# A nanobody against a Megasphaera helix-turn-helix protein

The target is a DNA-binding helix-turn-helix protein from Megasphaera.

Target sequence: MPKVNLEFIKKRRKELHITQAEMATALGLSSSSGYNHYENGNRRFTANIMPMMAKILKCSIENLYT

Starting nanobody (VHH), numbered sequentially rather than by an antibody scheme: QVQLAESGGGLVQAGGSLRLSCAASGRTDNIFIMGWFRQAPGKERDFVAGIFLDNNFTYYADSVKGRFTITRDNYKNTLYLQMDSLKPEDTAVYYCKGYTLDESTGKGSYVWGQGTLVTVSS

Structure prediction before any mutation:
């Protein structure tokens, strides 16, 4: 089972200068702290948001997994 | 280089409307996200609305959802913010922001406009 690559997601978001609040809003999440829980591994990213994650982060879906 | 210039700010009564414009010039073809931010006196700069330029997907801060609409002109590299049902709490300097991607390095950057003042009086 592939794992979500949290290190890549965090690094890529920072490379693009996108804040966690902006990520939360673009993904339809209730708050930036909600997004922070996903990015830090406290909560698991769901498969249904991964296509939009790839779009926001200007990468392939495959890049989001190890 | 990309330059952004906002316009359309002014004084308006509560319940009124304004339309802000942000004209982009220079190397605009590497911009992939544009957005609006605002800064009220004594506060930090807060996100308002954004748009992905490749497919026009829009997203909004909860505080403006249903009242503000972000759009762009496909011909003029111009971003708009239609602000309806304005409240005194919307009083702020509004800034346009563009996110750029250097495709050769994969690194992003951003640029801010100079801002346009919106004052909403009761």
């Amino acid at each position: 089972m592939p794992k979500v690559n949290l290190e890549f997601i965090k690094k890529r978001r920072k490379e693009l200068h996108i804040t966690q609040a902006e990520m939360a809003t673009a993904l339809g999440l209730s708050s930036s702290s909600g997004y922070n829980h996903y990015e830090n591994g406290n909560r698991r990213f769901t498969a249904n948001i991964m296509p939009m994650m790839a779009k926001i982060l200007k990468c392939s879906i495959e890049n989001l997994y190890t | 280089q990309v330059q952004l210039a906002e316009s359309g700010g002014g004084l308006v009564q509560a319940g009124g409307s304004l339309r802000l414009s942000c004209a982009a010039s220079g190397r605009t073809d590497n911009i992939f996200i544009m957005g609006w931010f605002r800064q009220a006196p004594g506060k930090e700069r807060d996100f308002v609305a954004g748009i992905f330029l490749d497919n026009n997907f829009t997203y909004y801060a909860d505080s403006v959802k249903g009242r503000f609409t972000i759009t762009r002109d496909n011909y003029k590299n111009t971003l708009y913010l239609q602000m309806d049902s304005l409240k005194p709490e919307d009083t702020a300097v509004y800034y346009c922001k563009g996110y750029t991607l250097d495709e050769s390095t994969g690194k992003g950057s951003y640029v801010w406009g100079q801002g346009t003042l919106v004052t909403v009086s009761s």

Every structure and outcome here comes from comparing computed models of the complex, and none is measured.

## CDR3 and CDR1 beside the target's K58

Would L101V strengthen the binder's predicted grip on the target? No, it greatly weakens the modelled grip compared with the template, the best design so far, which here is the starting nanobody. The binder's L101, in CDR3, rests against the target's K58. Valine is shorter and branches closer to the backbone, but the variant has no reliable bound pose, so there are no new contacts to explain the loss.

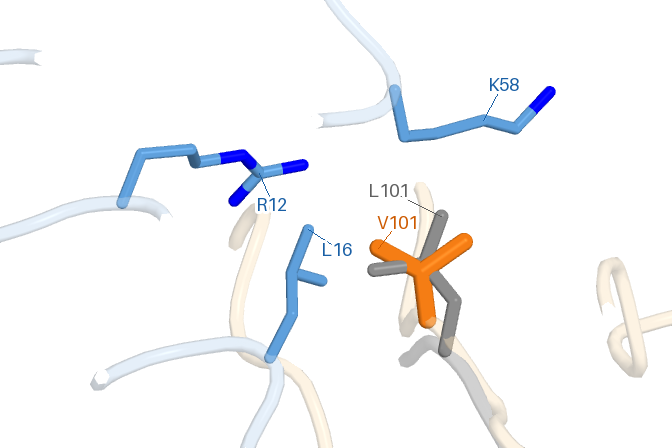
L101V near the target's R12, L16 and K58, with the old side chain gray, the new one orange and target residues blue. Dashes in these pictures mark polar contacts in a single prediction; the description keeps to bonds found in a majority of the models.

Could F32L boost the predicted affinity? No, it is expected to reduce binding sharply. The binder's F32, in CDR1, lies against the target's L16 and K58, and with leucine the complex cannot be placed with confidence. Both side chains are hydrophobic, so the size or flat face of the ring may be what matters.

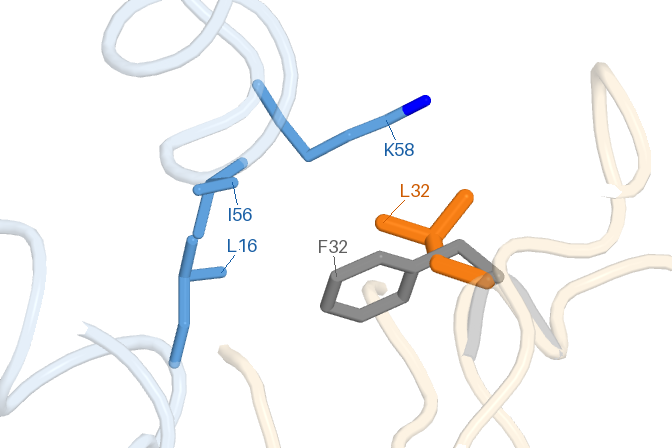
F32L laid onto the template's pose, beside the target's L16, I56 and K58.

## The CDR loops along the target's helices and H17 loop

Does Y59H+G108P make the binder stick better in the model? No, predicted binding is far worse. In the template, Y59 of CDR2 covers the target's T25 and A26, while the backbone of G108 in CDR3 hydrogen-bonds to the target's E15 and H17. The variant finds no dependable pose. Histidine offers a smaller ring, and proline restricts the backbone and lacks its amide hydrogen, so either replacement could be responsible.

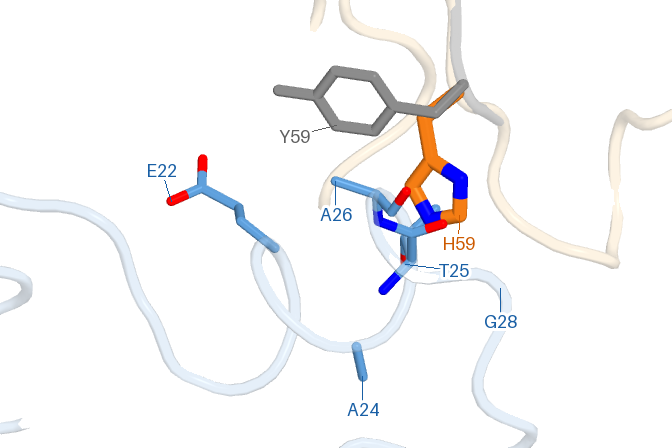
Y59H laid onto the template's pose, near the target's E22, T25 and A26.

Would Y99K+G106Y tighten the modelled grip? No, the predicted grip is much weaker. In CDR3, Y99 touches the target's I18 and E22 and hydrogen-bonds to the latter, while the backbone of G106 bonds to the target's R12. Lysine could in principle pair with the glutamate, but no convincing complex emerges. The cost of losing one ring cannot be separated from that of adding the other.

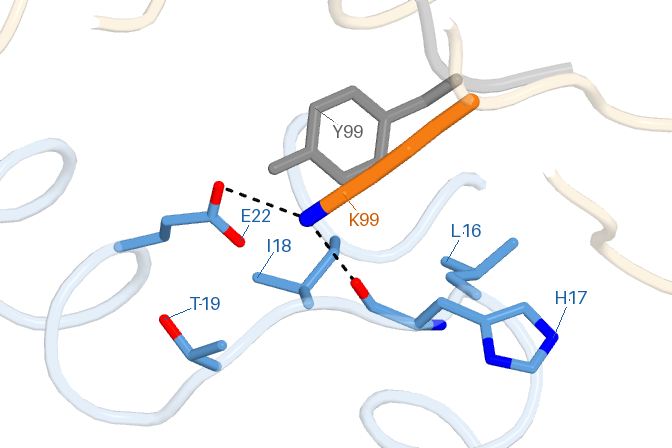
Y99K with the target's L16, H17, I18, T19 and E22.

Could D54E raise the computed affinity? No, binding is predicted to stay level, and the template keeps D54. This CDR2 aspartate forms salt bridges with the target's K55 and K58, whereas the longer glutamate only grazes them. The unchanged outcome suggests that close pairing with these lysines is not essential, at least while the negative charge remains.

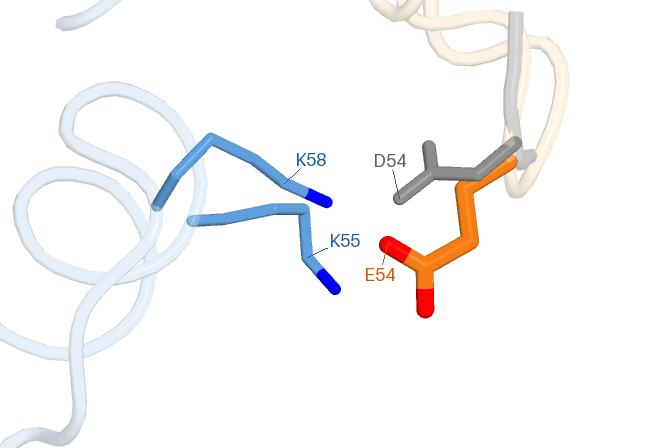
D54E beside the target's K55 and K58.

Does Y59L improve predicted binding? No, modelled binding becomes far worse. The binder's tyrosine lies over the target's T25 and A26, and leucine leaves the pose uncertain. Those small helical residues plausibly offer a shallow surface that a broad ring covers better than a branched chain does.

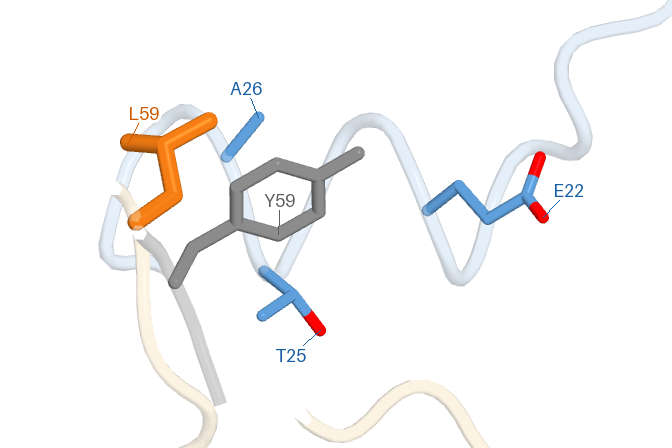
Y59L with the target's E22, T25 and A26.

Would Y59I give a firmer predicted hold? No, the modelled hold weakens greatly. Isoleucine removes the same ring from the target's T25 and A26, and again no trustworthy pose results. Moving the branch point does not help, which suggests that hydrophobicity alone is not enough here.

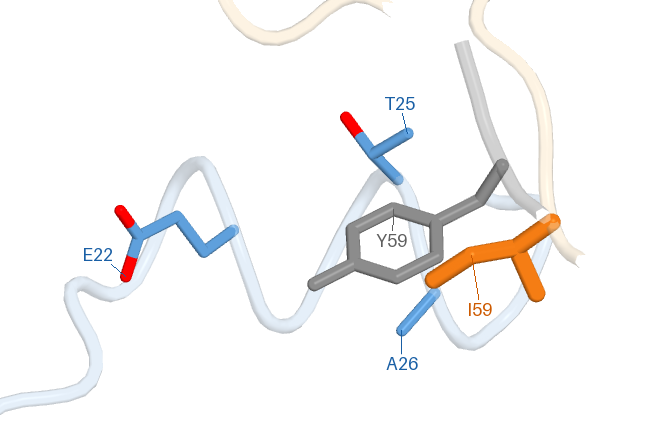
Y59I near the target's E22, T25 and A26.

Could S109R increase the expected affinity? No, predicted binding falls steeply. The binder's S109, in CDR3, only brushes the target's H17, yet arginine leaves the complex without a clear arrangement. So slight a contact does not explain the loss, though a long, charged side chain might disturb the neighbouring loop residues.

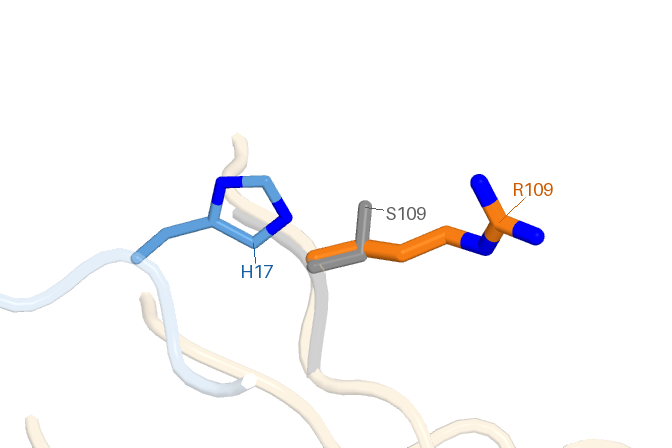
S109R laid onto the template's pose, beside the target's H17.

Does G106S help the binder stick in the model? No, predicted binding stays roughly where it was, and the template retains glycine. Serine preserves the backbone hydrogen bond to the target's R12 and also bonds to it through its hydroxyl. A small polar side chain seems tolerated, but its bond may do little more than replace one with water.

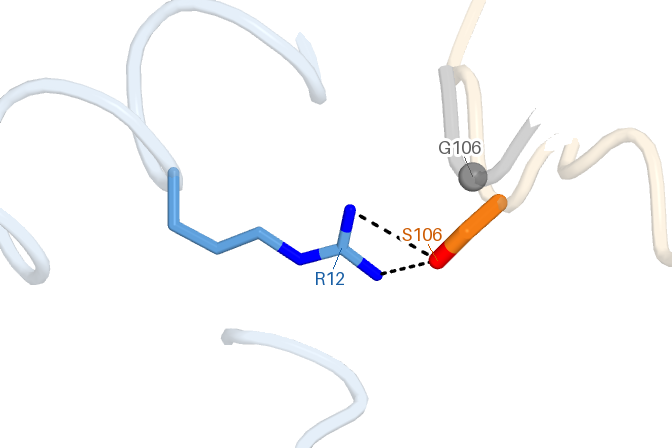
G106S beside the target's R12.

Would L101M strengthen the computed grip? No, the predicted grip is far weaker. The binder's leucine leans on the target's K58, while the methionine variant has no credible pose. A flexible, unbranched chain may support this part of CDR3 less well, although no modelled contact confirms that.

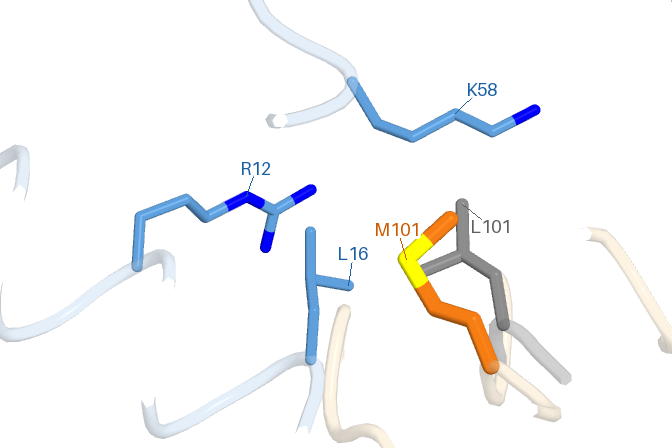
L101M among the target's R12, L16 and K58.

Could I31V lift the predicted affinity? No, binding is expected to stay level, so the template keeps I31. Neither isoleucine nor valine at this CDR1 position makes lasting contact with the target, which probably explains why trimming the side chain matters so little.

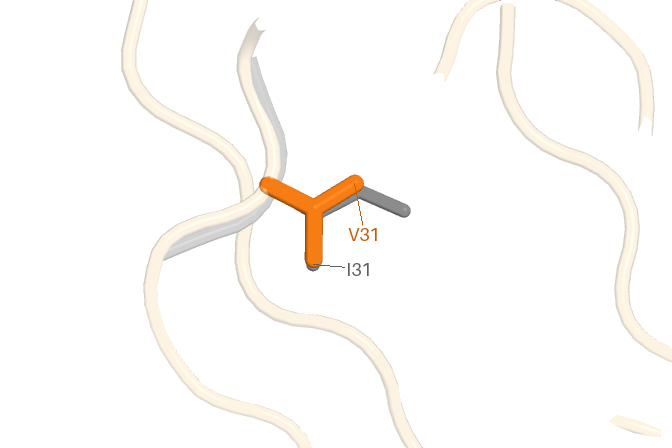
I31V, with no target residue close enough to be drawn.

Does G108R make for better modelled binding? No, predicted binding is much worse. The binder's G108 uses its main chain to hydrogen-bond with the target's E15 backbone and with H17, and the arginine variant cannot be docked reliably. Such a close approach may depend on glycine's small size or its unusual backbone freedom.

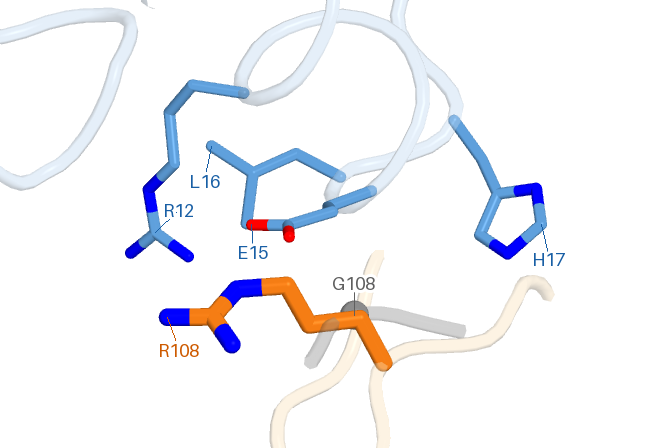
G108R laid onto the template's pose, near the target's R12, E15, L16 and H17.

Would Y59L+G108E firm up the predicted grip? No, it weakens the modelled grip severely. The pair removes the ring over the target's T25 and A26 and adds an acidic side chain where glycine approaches the target's E15 and H17. No well-defined pose remains. Y59L causes a large loss by itself, so the share due to G108E is unknown.

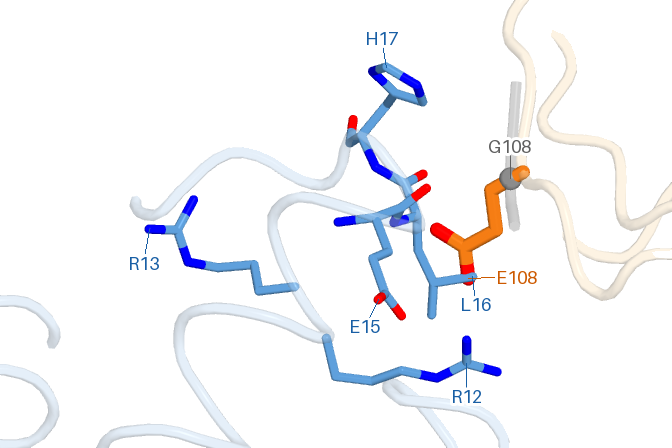
G108E laid onto the template's pose, near the target's R12, E15 and H17.

## The surface around the target's L16, I18 and T25

Could I33M boost the computed affinity? Yes, it is predicted to improve binding, and M33 enters the template. Isoleucine at this CDR1 position has no stable contact, whereas methionine settles against the target's I18. The longer, more flexible chain appears to reach a hydrophobic surface that isoleucine misses.

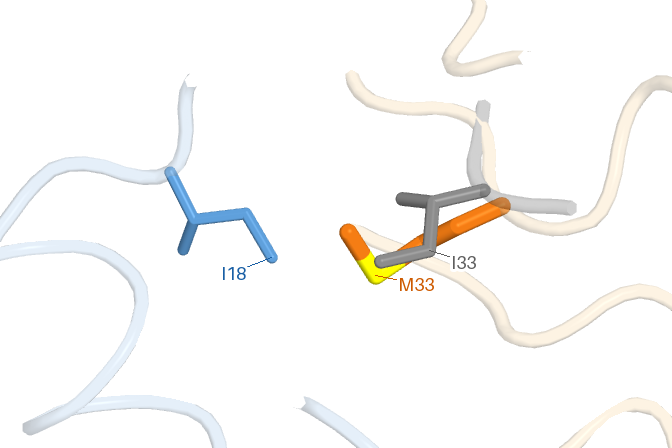
I33M beside the target's I18.

Does Y59M make this new template stick better in the model? No, predicted binding is far worse. Methionine still touches the target's A26 but gives up T25, and the binder's F52 loses the target's M52. Contacts from the binder's F32 to the target's L16 and from G108 to the target's E15 backbone, absent in this template, return without making up the loss. This again suggests a need for tyrosine's breadth.

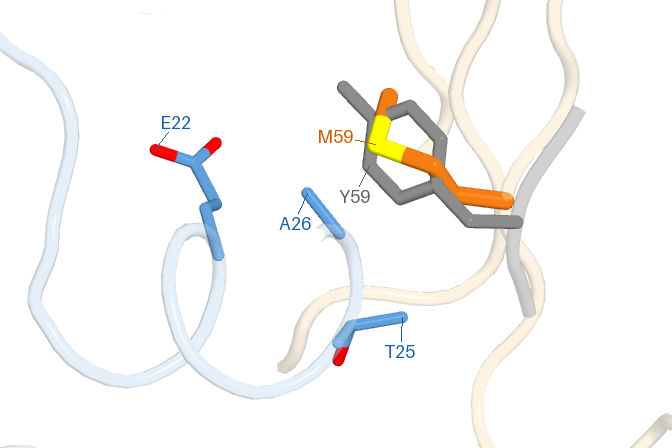
Y59M with the target's E22, T25 and A26.

Would Y59D+Y110K strengthen the modelled hold? No, the predicted hold is much weaker. The template's Y59 covers the target's T25 and A26, and its Y110, in CDR3, sits against the target's H17. With both rings exchanged for charged groups, the pose is unresolved. Earlier losses at position 59 make Y59D a suspect, but this trial does not isolate it.

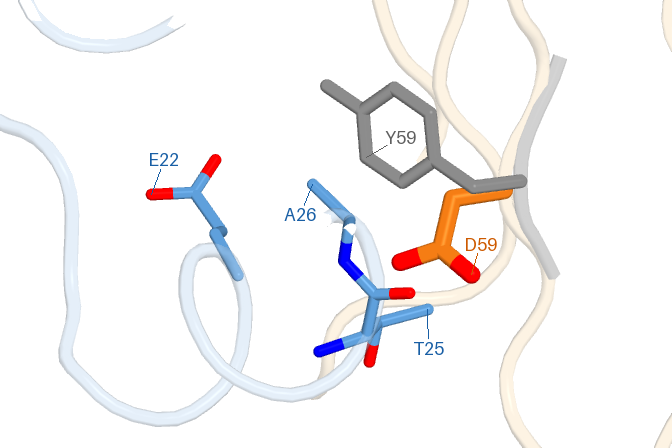
Y59D laid onto the template's pose, near the target's E22, T25 and A26.

Could L101V raise the predicted affinity of the template carrying M33? Yes, modelled binding improves, and V101 is carried forward. Valine keeps leucine's contact with the target's K58. The binder's F32 regains the target's L16, and its G108 backbone bonds to the target's E15, while its M33 and Y99 stop packing against the target's I18 and E22, respectively. The same replacement does badly in the first trial, and only I33M separates the two templates, so its effect seems to depend on position 33.

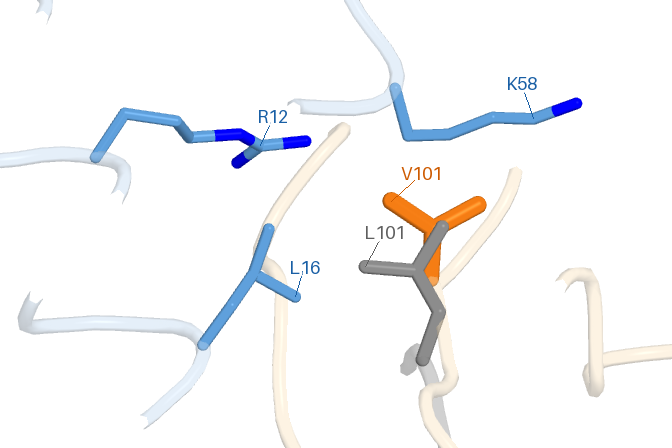
L101V with the target's R12, L16 and K58.

Does Y99N+Y110K make the binder stick better in the prediction? Yes, computed binding improves, and both replacements join the template. N99 trades tyrosine's contacts with the target's I18 and E22 for hydrogen bonds to the backbone of the target's L16 and H17, while K110 still lies against that histidine. The binder's F32 and M33 gain contact with the target's I18, and its F52 with the target's A26, although its G108 loses the bond to the target's E15. The smaller asparagine may let CDR1 settle closer, but neither replacement can be credited alone.

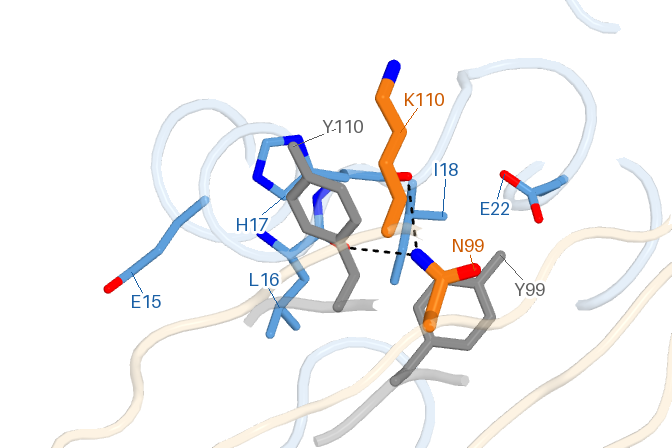
Y99N+Y110K with the target's E15, L16, H17, I18 and E22.

Would F32Y+G106H tighten the predicted grip? No, modelled binding stays about where it was, and the template is unchanged. Y32 keeps contact with the target's K58 and hydrogen-bonds to its I56 backbone, but leaves its L16 and I18. H106 retains the backbone bond to the target's R12. Elsewhere, the binder's F47 gains the target's A21 and its V101 loses the target's L16, so gains and losses may roughly cancel.

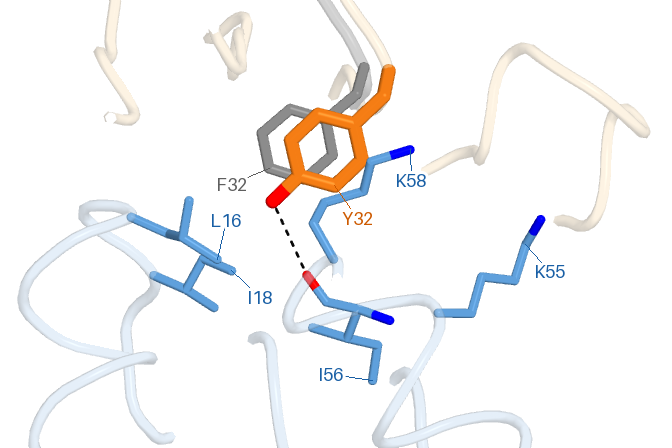
F32Y among the target's L16, I18, K55, I56 and K58.

## The whole interface

The best design carries I33M+Y99N+L101V+Y110K. It is predicted to bind far better than the starting nanobody, with a confidently modelled interface.

Final sequence: QVQLAESGGGLVQAGGSLRLSCAASGRTDNIFMMGWFRQAPGKERDFVAGIFLDNNFTYYADSVKGRFTITRDNYKNTLYLQMDSLKPEDTAVYYCKGNTVDESTGKGSKVWGQGTLVTVSS

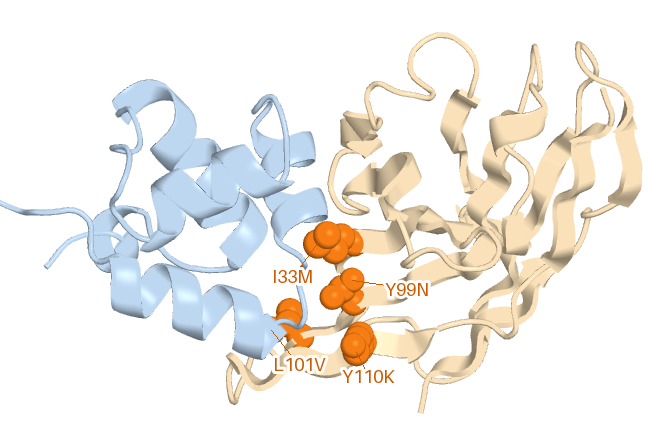
The whole final complex, with the target pale blue, the binder pale orange and side chains that differ from the start as orange spheres.

What does this target want from a binder? The predictions favor hydrophobic cover for the target's L16, I18 and K58, supplied by the binder's F32, M33 and V101, with valine helping only once methionine is present. They also favor aromatic rings along the helices: the binder's Y59 over the target's T25 and A26, and its F52 and F57 around the target's M52. The framework's F37 and F47 extend that cover to the target's T19, E22 and T25.

Around the target's H17, the models favor close polar contacts from the binder's G108 backbone, K97 and a compact N99, introduced together with K110. The binder's K97 and D54 provide opposite charges for the target's E22 and K55. Binder position 106 reaches the target's R12 through its backbone and tolerates serine, or histidine alongside F32Y, without gain.

The predictions argue against aliphatic replacements for the binder's F32 or Y59, against arginine at 108 or 109, and against methionine at 101 in the starting design. They also show that an added hydrogen bond need not help, and that a rejected replacement can merit another trial once the template changes.